# Side-chain swaps in a minibinder against a cystatin domain-containing protein

Target sequence: MSAGGLSEVKPATPEIQEMVDQTKGEIEKKENKTYSIFKAIEYRTQLVSGTNYFIKVDGGKEYLHVRIYKPLPQSGEKPSLTSYQTGKTASDPLIYF

Starting minibinder: SERERKLREWREYLAKIQGLLADYEEEYRETDDEDEAAMARENIQQIRKDIKKLKRMIEELEQ

Here is the predicted structure of the unmutated complex.
């Protein structure tokens, strides 16, 4: 078992896109921006007790890296935005943040 | 029963995350890298919270 524990990069799925869509409004408010495109491209996961998702998002004018925590499935709690980074490019690797 | 199924599932998950906690605690003790230590500490804190919560959920379901 490896320290740090980020998975291999995986292509985004409809479930990943849905999680990202739920965070879009919060990010737009914090950045005072509107993203006409907000497409999840790929992601990595880190198993904690729930799961940390590190997601590369094409926002059109820039890429973003978005971190979302999906709690224990047993809890019934919804995924939440942990943090995000703007000013990214398609080639910037997903790393822990 | 559904109750018994949930209890089995939750107890198995509890054991899994207790093991994961031990792994991150070992990483925290052994690493010289400040970033790795901070990541381990953050994960330890999250797992400890979830263990406490899951134990409470199990206790409530057992009643």
């Amino acid at each position: 078992m490896s320290a740090g524990g980020l998975s291999e990069v995986k292509p985004a799925t409809p479930e990943i896109q849905e999680m990202v869509d739920q965070t879009k409004g919060e990010i737009e408010k914090k950045e005072n921006k509107t993203y006409s495109i907000f497409k999840a491209i790929e992601y990595r996961t880190q198993l904690v007790s729930g799961t940390n998702y590190f997601i590369k998002v094409d926002g059109g004018k820039e890429y973003l890296h978005v971190r979302i925590y999906k709690p224990l499935p047993q809890s019934g709690e919804k995924p939440s935005l942990t943090s995000y980074q703007t000013g990214k490019t398609a080639s910037d690797p997903l790393i822990y943040f | 029963s559904e109750r018994e199924r949930k209890l089995r599932e939750w107890r198995e998950y509890l054991a899994k995350i207790q093991g994961l906690l031990a792994d991150y605690e070992e990483e925290y003790r052994e690493t010289d890298d400040e970033d790795e230590a901070a990541m381990a500490r953050e994960n330890i804190q999250q797992i400890r919270k979830d263990i406490k919560k899951l134990k409470r959920m199990i206790e409530e379901l057992e009643q």

Every structure and binding outcome described here was predicted by computer, and none was measured.

## Tryptophan in place of Gln46

With tryptophan in place of the binder's Gln46, the design greatly underperformed the starting reference in silico. This helix 2 glutamine had rested against the target's Val48 and Tyr69, and the variant could not be placed reliably on the target. The bulky indole ring probably did not fit there.

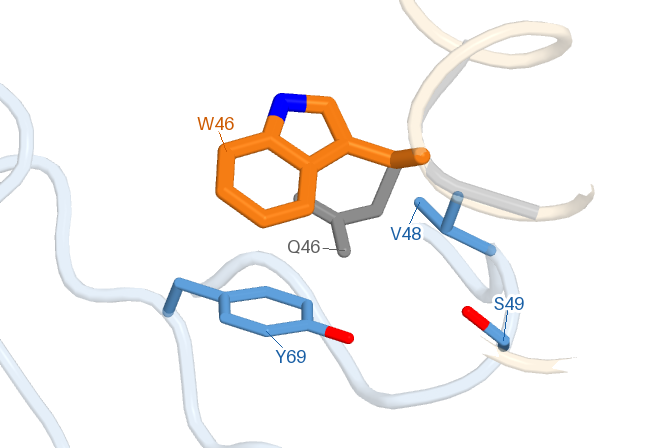
Tryptophan (orange) in place of binder Gln46 (gray), overlaid on the earlier pose, with target Val48, Ser49 and Tyr69 in blue. In every panel, a dashed line is a polar contact in that particular model; the text counts only contacts that most of the models share.

## Tryptophan in place of Leu20

Tryptophan in place of Leu20, on binder helix 1, was expected to reduce affinity. Leucine had made a hydrophobic contact with the target's Leu47, whereas the new design had no dependable binding pose. Tryptophan is also largely nonpolar, so its size was the likelier problem.

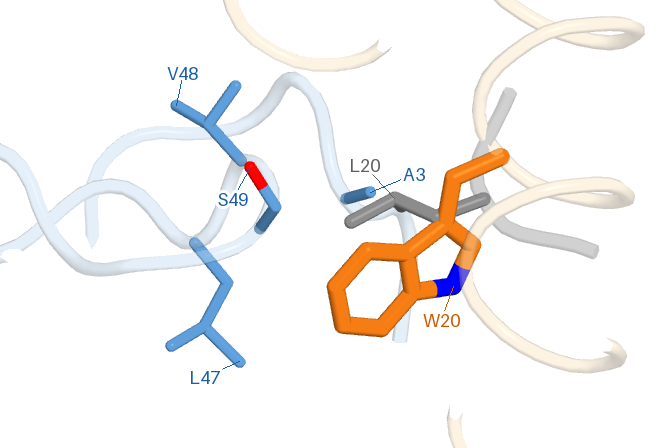
Tryptophan in place of binder Leu20, beside target Ala3, Leu47, Val48 and Ser49.

## Lysine in place of Glu27, glutamate in place of Asp50

A binder with lysine in place of Glu27 and glutamate in place of Asp50 underperformed by a wide margin in silico. Glu27, on helix 1, had lacked a consistent partner. Asp50, on helix 2, had hydrogen-bonded to the target's Ser49 and Tyr69 and leaned on its Leu72. The variant's placement was uncertain. Glutamate's extra carbon may have pushed the carboxylate past its partners, though lysine could have contributed.

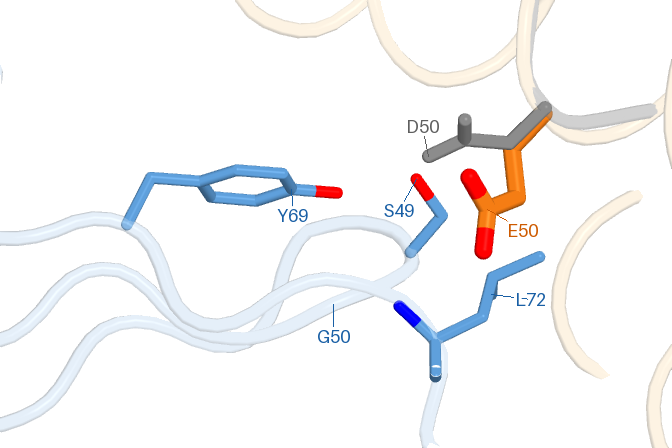
Glutamate in place of binder Asp50, overlaid on the earlier pose, with target Ser49, Tyr69 and Leu72.

## Leucine in place of Ile17

Leucine in place of Ile17, on binder helix 1, underperformed in silico. Isoleucine had sat against the target's Ser49, and with leucine no convincing complex emerged. The two side chains are equal in size, which suggested that the position of the branch mattered.

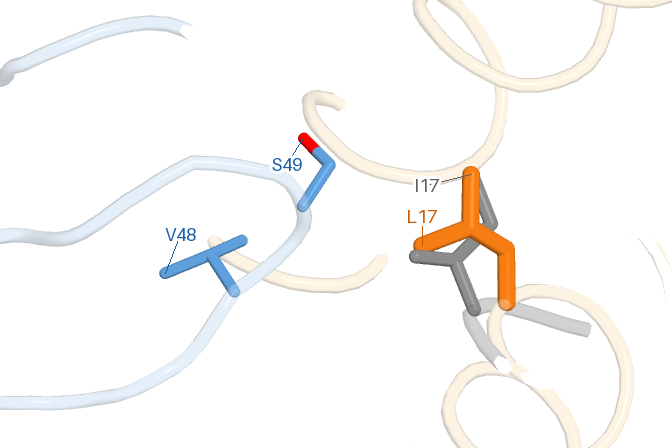
Leucine in place of binder Ile17, near target Val48 and Ser49.

## Alanine in place of Gln46, threonine in place of Asp50

Putting alanine in place of Gln46 and threonine in place of Asp50 on binder helix 2 was expected to reduce affinity sharply. The new contacts could not be established. Alanine was probably too short to reach the target's Val48 and Tyr69, and threonine's single hydroxyl may have been a poor substitute for the carboxylate that had bonded to target Ser49 and Tyr69.

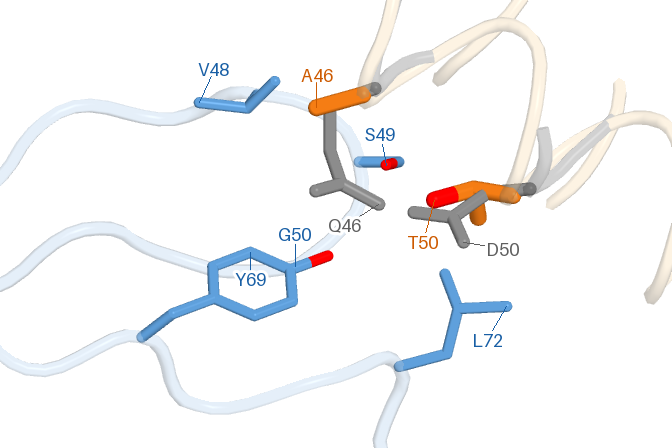
Alanine and threonine in place of binder Gln46 and Asp50, overlaid on the earlier pose, with target Val48, Ser49 and Tyr69.

## Alanine in place of Tyr13

Alanine in place of Tyr13, on binder helix 1, outperformed the starting design in silico and gave a new reference. Tyrosine had hydrogen-bonded to the backbone of target Ser49 and lain against that residue, Leu72 and Gln74. Alanine only grazed Gln74. Meanwhile, the target's Leu72 gained a contact with binder Ile17 and lost one with binder Asp50. Removing the ring may have let the helices settle more comfortably: a side chain rich in contacts is not necessarily helpful.

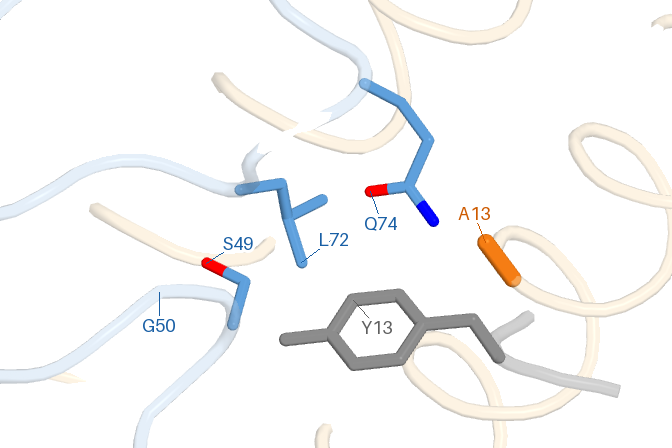
Alanine in place of binder Tyr13, with target Ser49, Leu72 and Gln74.

## Glutamate in place of Asp50

On its own, glutamate in place of the binder's Asp50 was expected to reduce affinity. Aspartate had kept its hydrogen bonds to the target's Ser49 and Tyr69 in the reference, while the variant had no trustworthy pose. Since the charge was unchanged, those bonds probably depended on side-chain length.

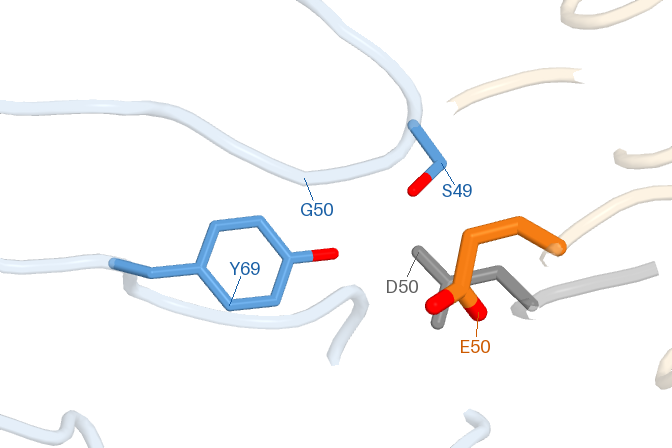
Glutamate in place of binder Asp50, beside target Ser49, Gly50 and Tyr69.

## Glutamine, asparagine and serine in place of Glu42, Ile47 and Met57

Binder helix 2 received glutamine in place of Glu42, asparagine in place of Ile47 and serine in place of Met57, and the design underperformed heavily in silico. Glu42 had formed a salt bridge with target Arg67 and a hydrogen bond with target Tyr96. Ile47 and Met57 had touched the target's Val48 and Ser75, respectively. The variant's position was unresolved. Losing the charge, the nonpolar packing or both could have been responsible.

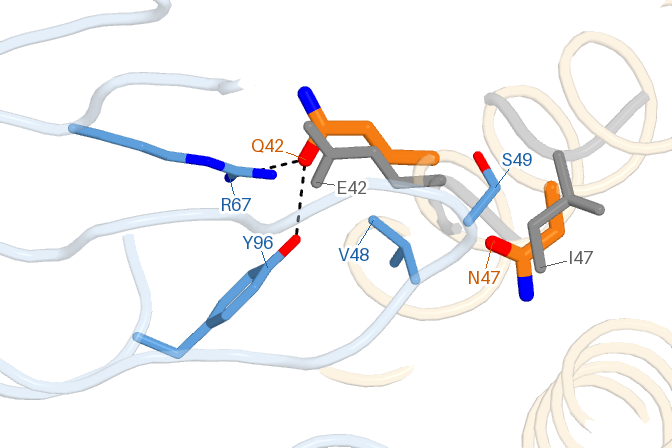
Glutamine and asparagine in place of binder Glu42 and Ile47, with target Val48, Arg67 and Tyr96.

## Phenylalanine, threonine and leucine in place of Tyr24, Ile47 and Asp50

Together, phenylalanine in place of Tyr24, threonine in place of Ile47 and leucine in place of Asp50 were expected to reduce the binder's affinity greatly. Tyr24, on helix 1, had hydrogen-bonded to the backbone of target Leu47, and phenylalanine lacks the necessary hydroxyl. Leucine likewise could not supply aspartate's hydrogen bonds, and threonine offered target Val48 less nonpolar surface. No reliable complex was predicted, and any of these losses may have mattered.

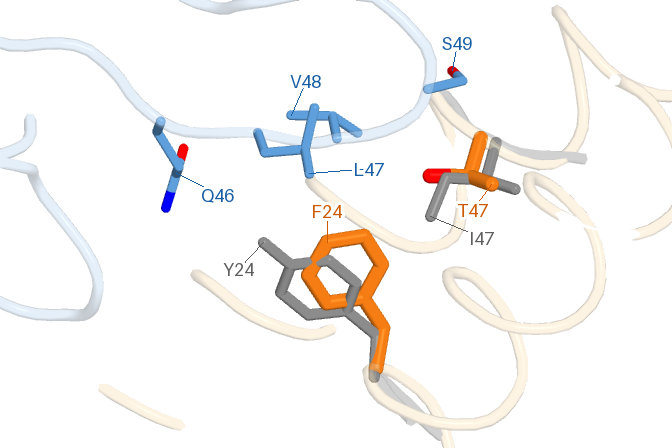
Phenylalanine and threonine in place of binder Tyr24 and Ile47, overlaid on the earlier pose, with target Leu47, Val48 and Ser49.

## Leucine, lysine and threonine in place of Glu9, Tyr24 and Ile47

The binder carrying leucine in place of Glu9, lysine in place of Tyr24 and threonine in place of Ile47 markedly underperformed in silico. Its pose was too uncertain to interpret. Glu9, on helix 1, had merely brushed target Gln74, so the likelier costs were tyrosine's bond to target Leu47 and isoleucine's fit against target Val48, although neither was tested alone.

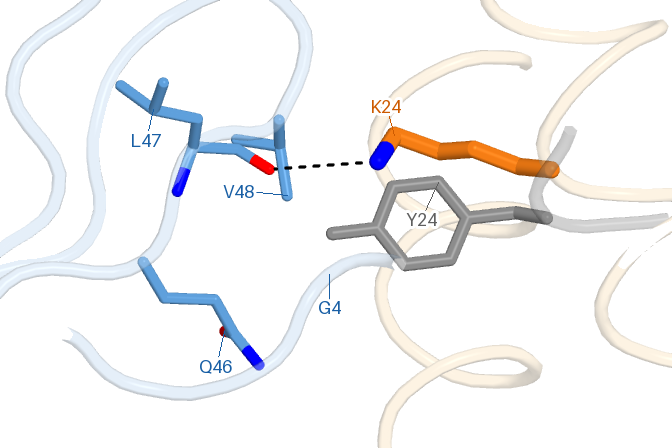
Lysine in place of binder Tyr24, near target Gly4, Gln46, Leu47 and Val48.

## Glutamine in place of Glu27, threonine in place of Asp35

Glutamine in place of Glu27 and threonine in place of Asp35 were expected to enhance the binder's affinity, and both joined the reference. Neither old residue had held a lasting target contact. Gln27 now lightly touched the target's Ala3 and Gly4, Thr35 on helix 2 remained without a partner, and binder Ile47 gained contact with target Ser49. A neutral amide may have suited those uncharged target residues, but the contacts did not reveal which swap helped.

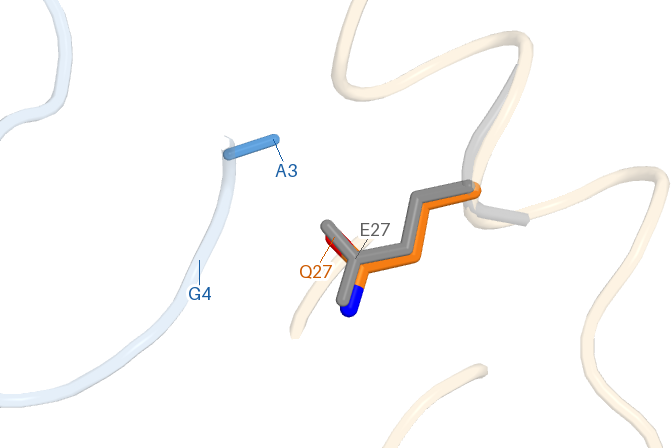
Glutamine in place of binder Glu27, beside target Ala3 and Gly4.

## Phenylalanine, methionine and isoleucine in place of Leu20, Gln27 and Met57

With phenylalanine in place of Leu20, methionine in place of Gln27 and isoleucine in place of Met57, the binder roughly matched the reference in silico, and the swaps were not kept. Leucine had met the target's Met1 and Leu47, while phenylalanine met only Leu47. Binder positions 27 and 57 lost their faint contacts, and binder Leu54 reached target Leu72. Small gains and losses may have cancelled.

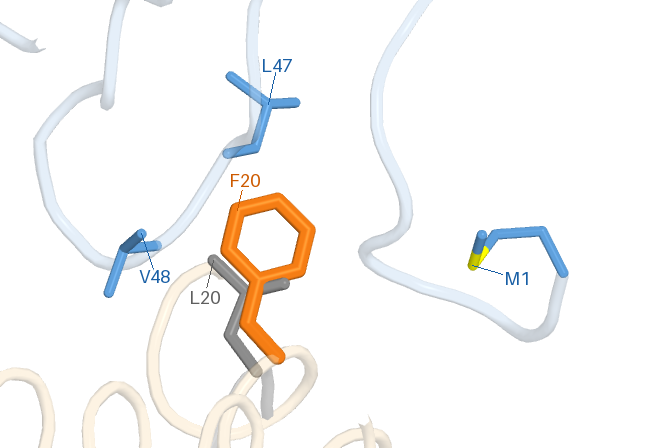
Phenylalanine in place of binder Leu20, with target Met1, Leu47 and Val48.

## Valine in place of Leu20

The design with valine in place of the binder's Leu20 outperformed the reference in silico and replaced it. The side chain exchanged contacts with target Met1 and Leu47 for one with target Val48. Given the tryptophan and phenylalanine results, a compact hydrophobic group seemed to fit best here.

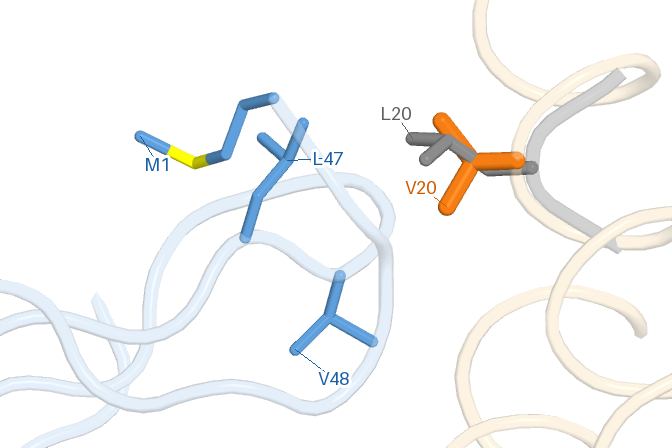
Valine in place of binder Leu20, with target Met1, Leu47 and Val48.

## Leucine in place of Val20, aspartate in place of Gln27

Leucine in place of Val20, combined with aspartate in place of Gln27, was expected to reduce the binder's affinity. Position 20 shifted from target Val48 back to Leu47, and Asp27 hydrogen-bonded to the backbone of target Ala3. However, binder Ile17, Met39 and Ile47 lost their respective contacts with target Leu72, Gly4 and Ser49. The new bond apparently did not repay the lost packing.

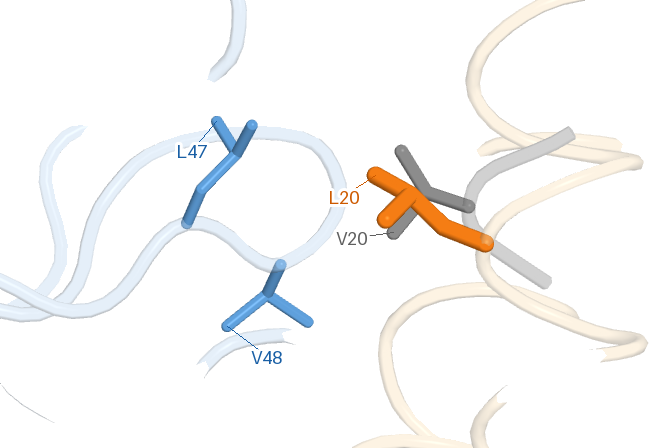
Leucine in place of binder Val20, beside target Leu47 and Val48.

## Leucine in place of Asp23, phenylalanine in place of Met39

A binder with leucine in place of Asp23 and phenylalanine in place of Met39 underperformed in silico. On helix 1, leucine only skimmed target Ala3, where aspartate had rested. On helix 2, phenylalanine kept methionine's contact with target Tyr96 but traded the target's Gly4 for its Phe97. Binder Tyr24 gained a hydrogen bond to target Gln46, while binder Glu42 lost its bond to Tyr96. The rigid ring may have disturbed that bond, though the two swaps were not separated.

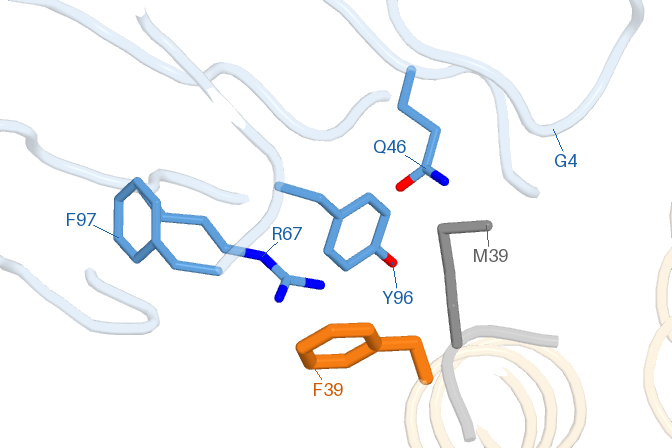
Phenylalanine in place of binder Met39, with target Gly4, Tyr96 and Phe97.

## Serine, tyrosine and alanine in place of Asp32, Ala40 and Glu60

Serine in place of Asp32, tyrosine in place of Ala40 and alanine in place of Glu60 were expected to enhance the binder's affinity, and this design became the reference. Unlike alanine, Tyr40 on helix 2 just reached the target's Ala3 and Gly4. Positions 32, in the connecting loop, and 60, on helix 2, had no regular target partners before or after, and binder Val20 lost contact with target Val48. These contacts did not clearly explain the gain.

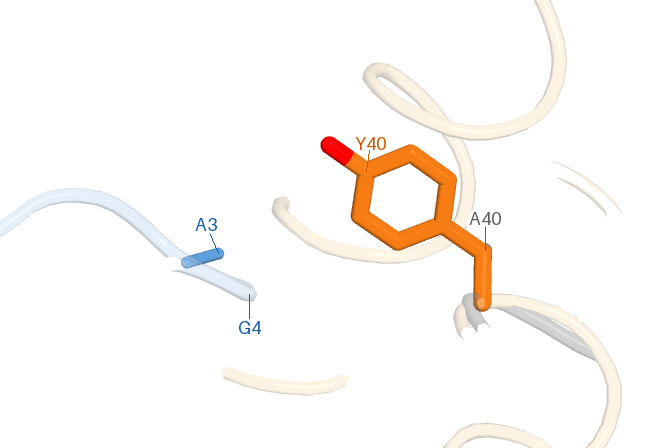
Tyrosine in place of binder Ala40, near target Ala3 and Gly4.

## The swaps carried forward

That last design was the best overall and far outperformed the starting binder in silico. It carried Ala13, Val20, Gln27, Ser32, Thr35, Tyr40 and Ala60, and its interface was predicted with confidence.

Final sequence: SERERKLREWREALAKIQGVLADYEEQYRETSDETEAAMYRENIQQIRKDIKKLKRMIEALEQ

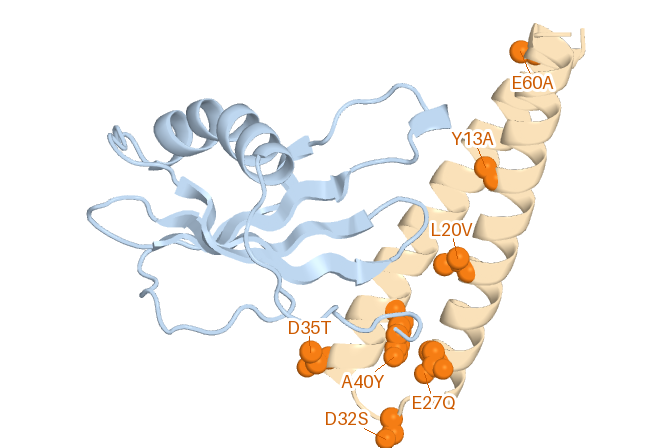
The whole final complex, with the target pale blue, the binder pale orange and side chains that differ from the start as orange spheres.

## What this target wants from a binder

The predictions favored a close fit around the target's Leu47, Val48 and Ser49. On the binder, that meant a short carboxylate at position 50 for target Ser49 and Tyr69, isoleucine at 17 and a slender glutamine at 46. Combined swaps also supported, less directly, a tyrosine at 24 bonding to the target backbone, a hydrophobic residue at 47 and an acid at 42 facing target Arg67 and Tyr96. Binder Trp10, Asn43 and Lys53 also contacted the target but were never varied.

The predictions further favored small side chains at binder positions 13 and 20, and sets of swaps that removed acids outside the interface core. They disfavored tryptophan at 20 or 46, leucine at 17, a longer acid at 50, and combinations that stripped away the central hydrogen bonds and hydrophobic packing.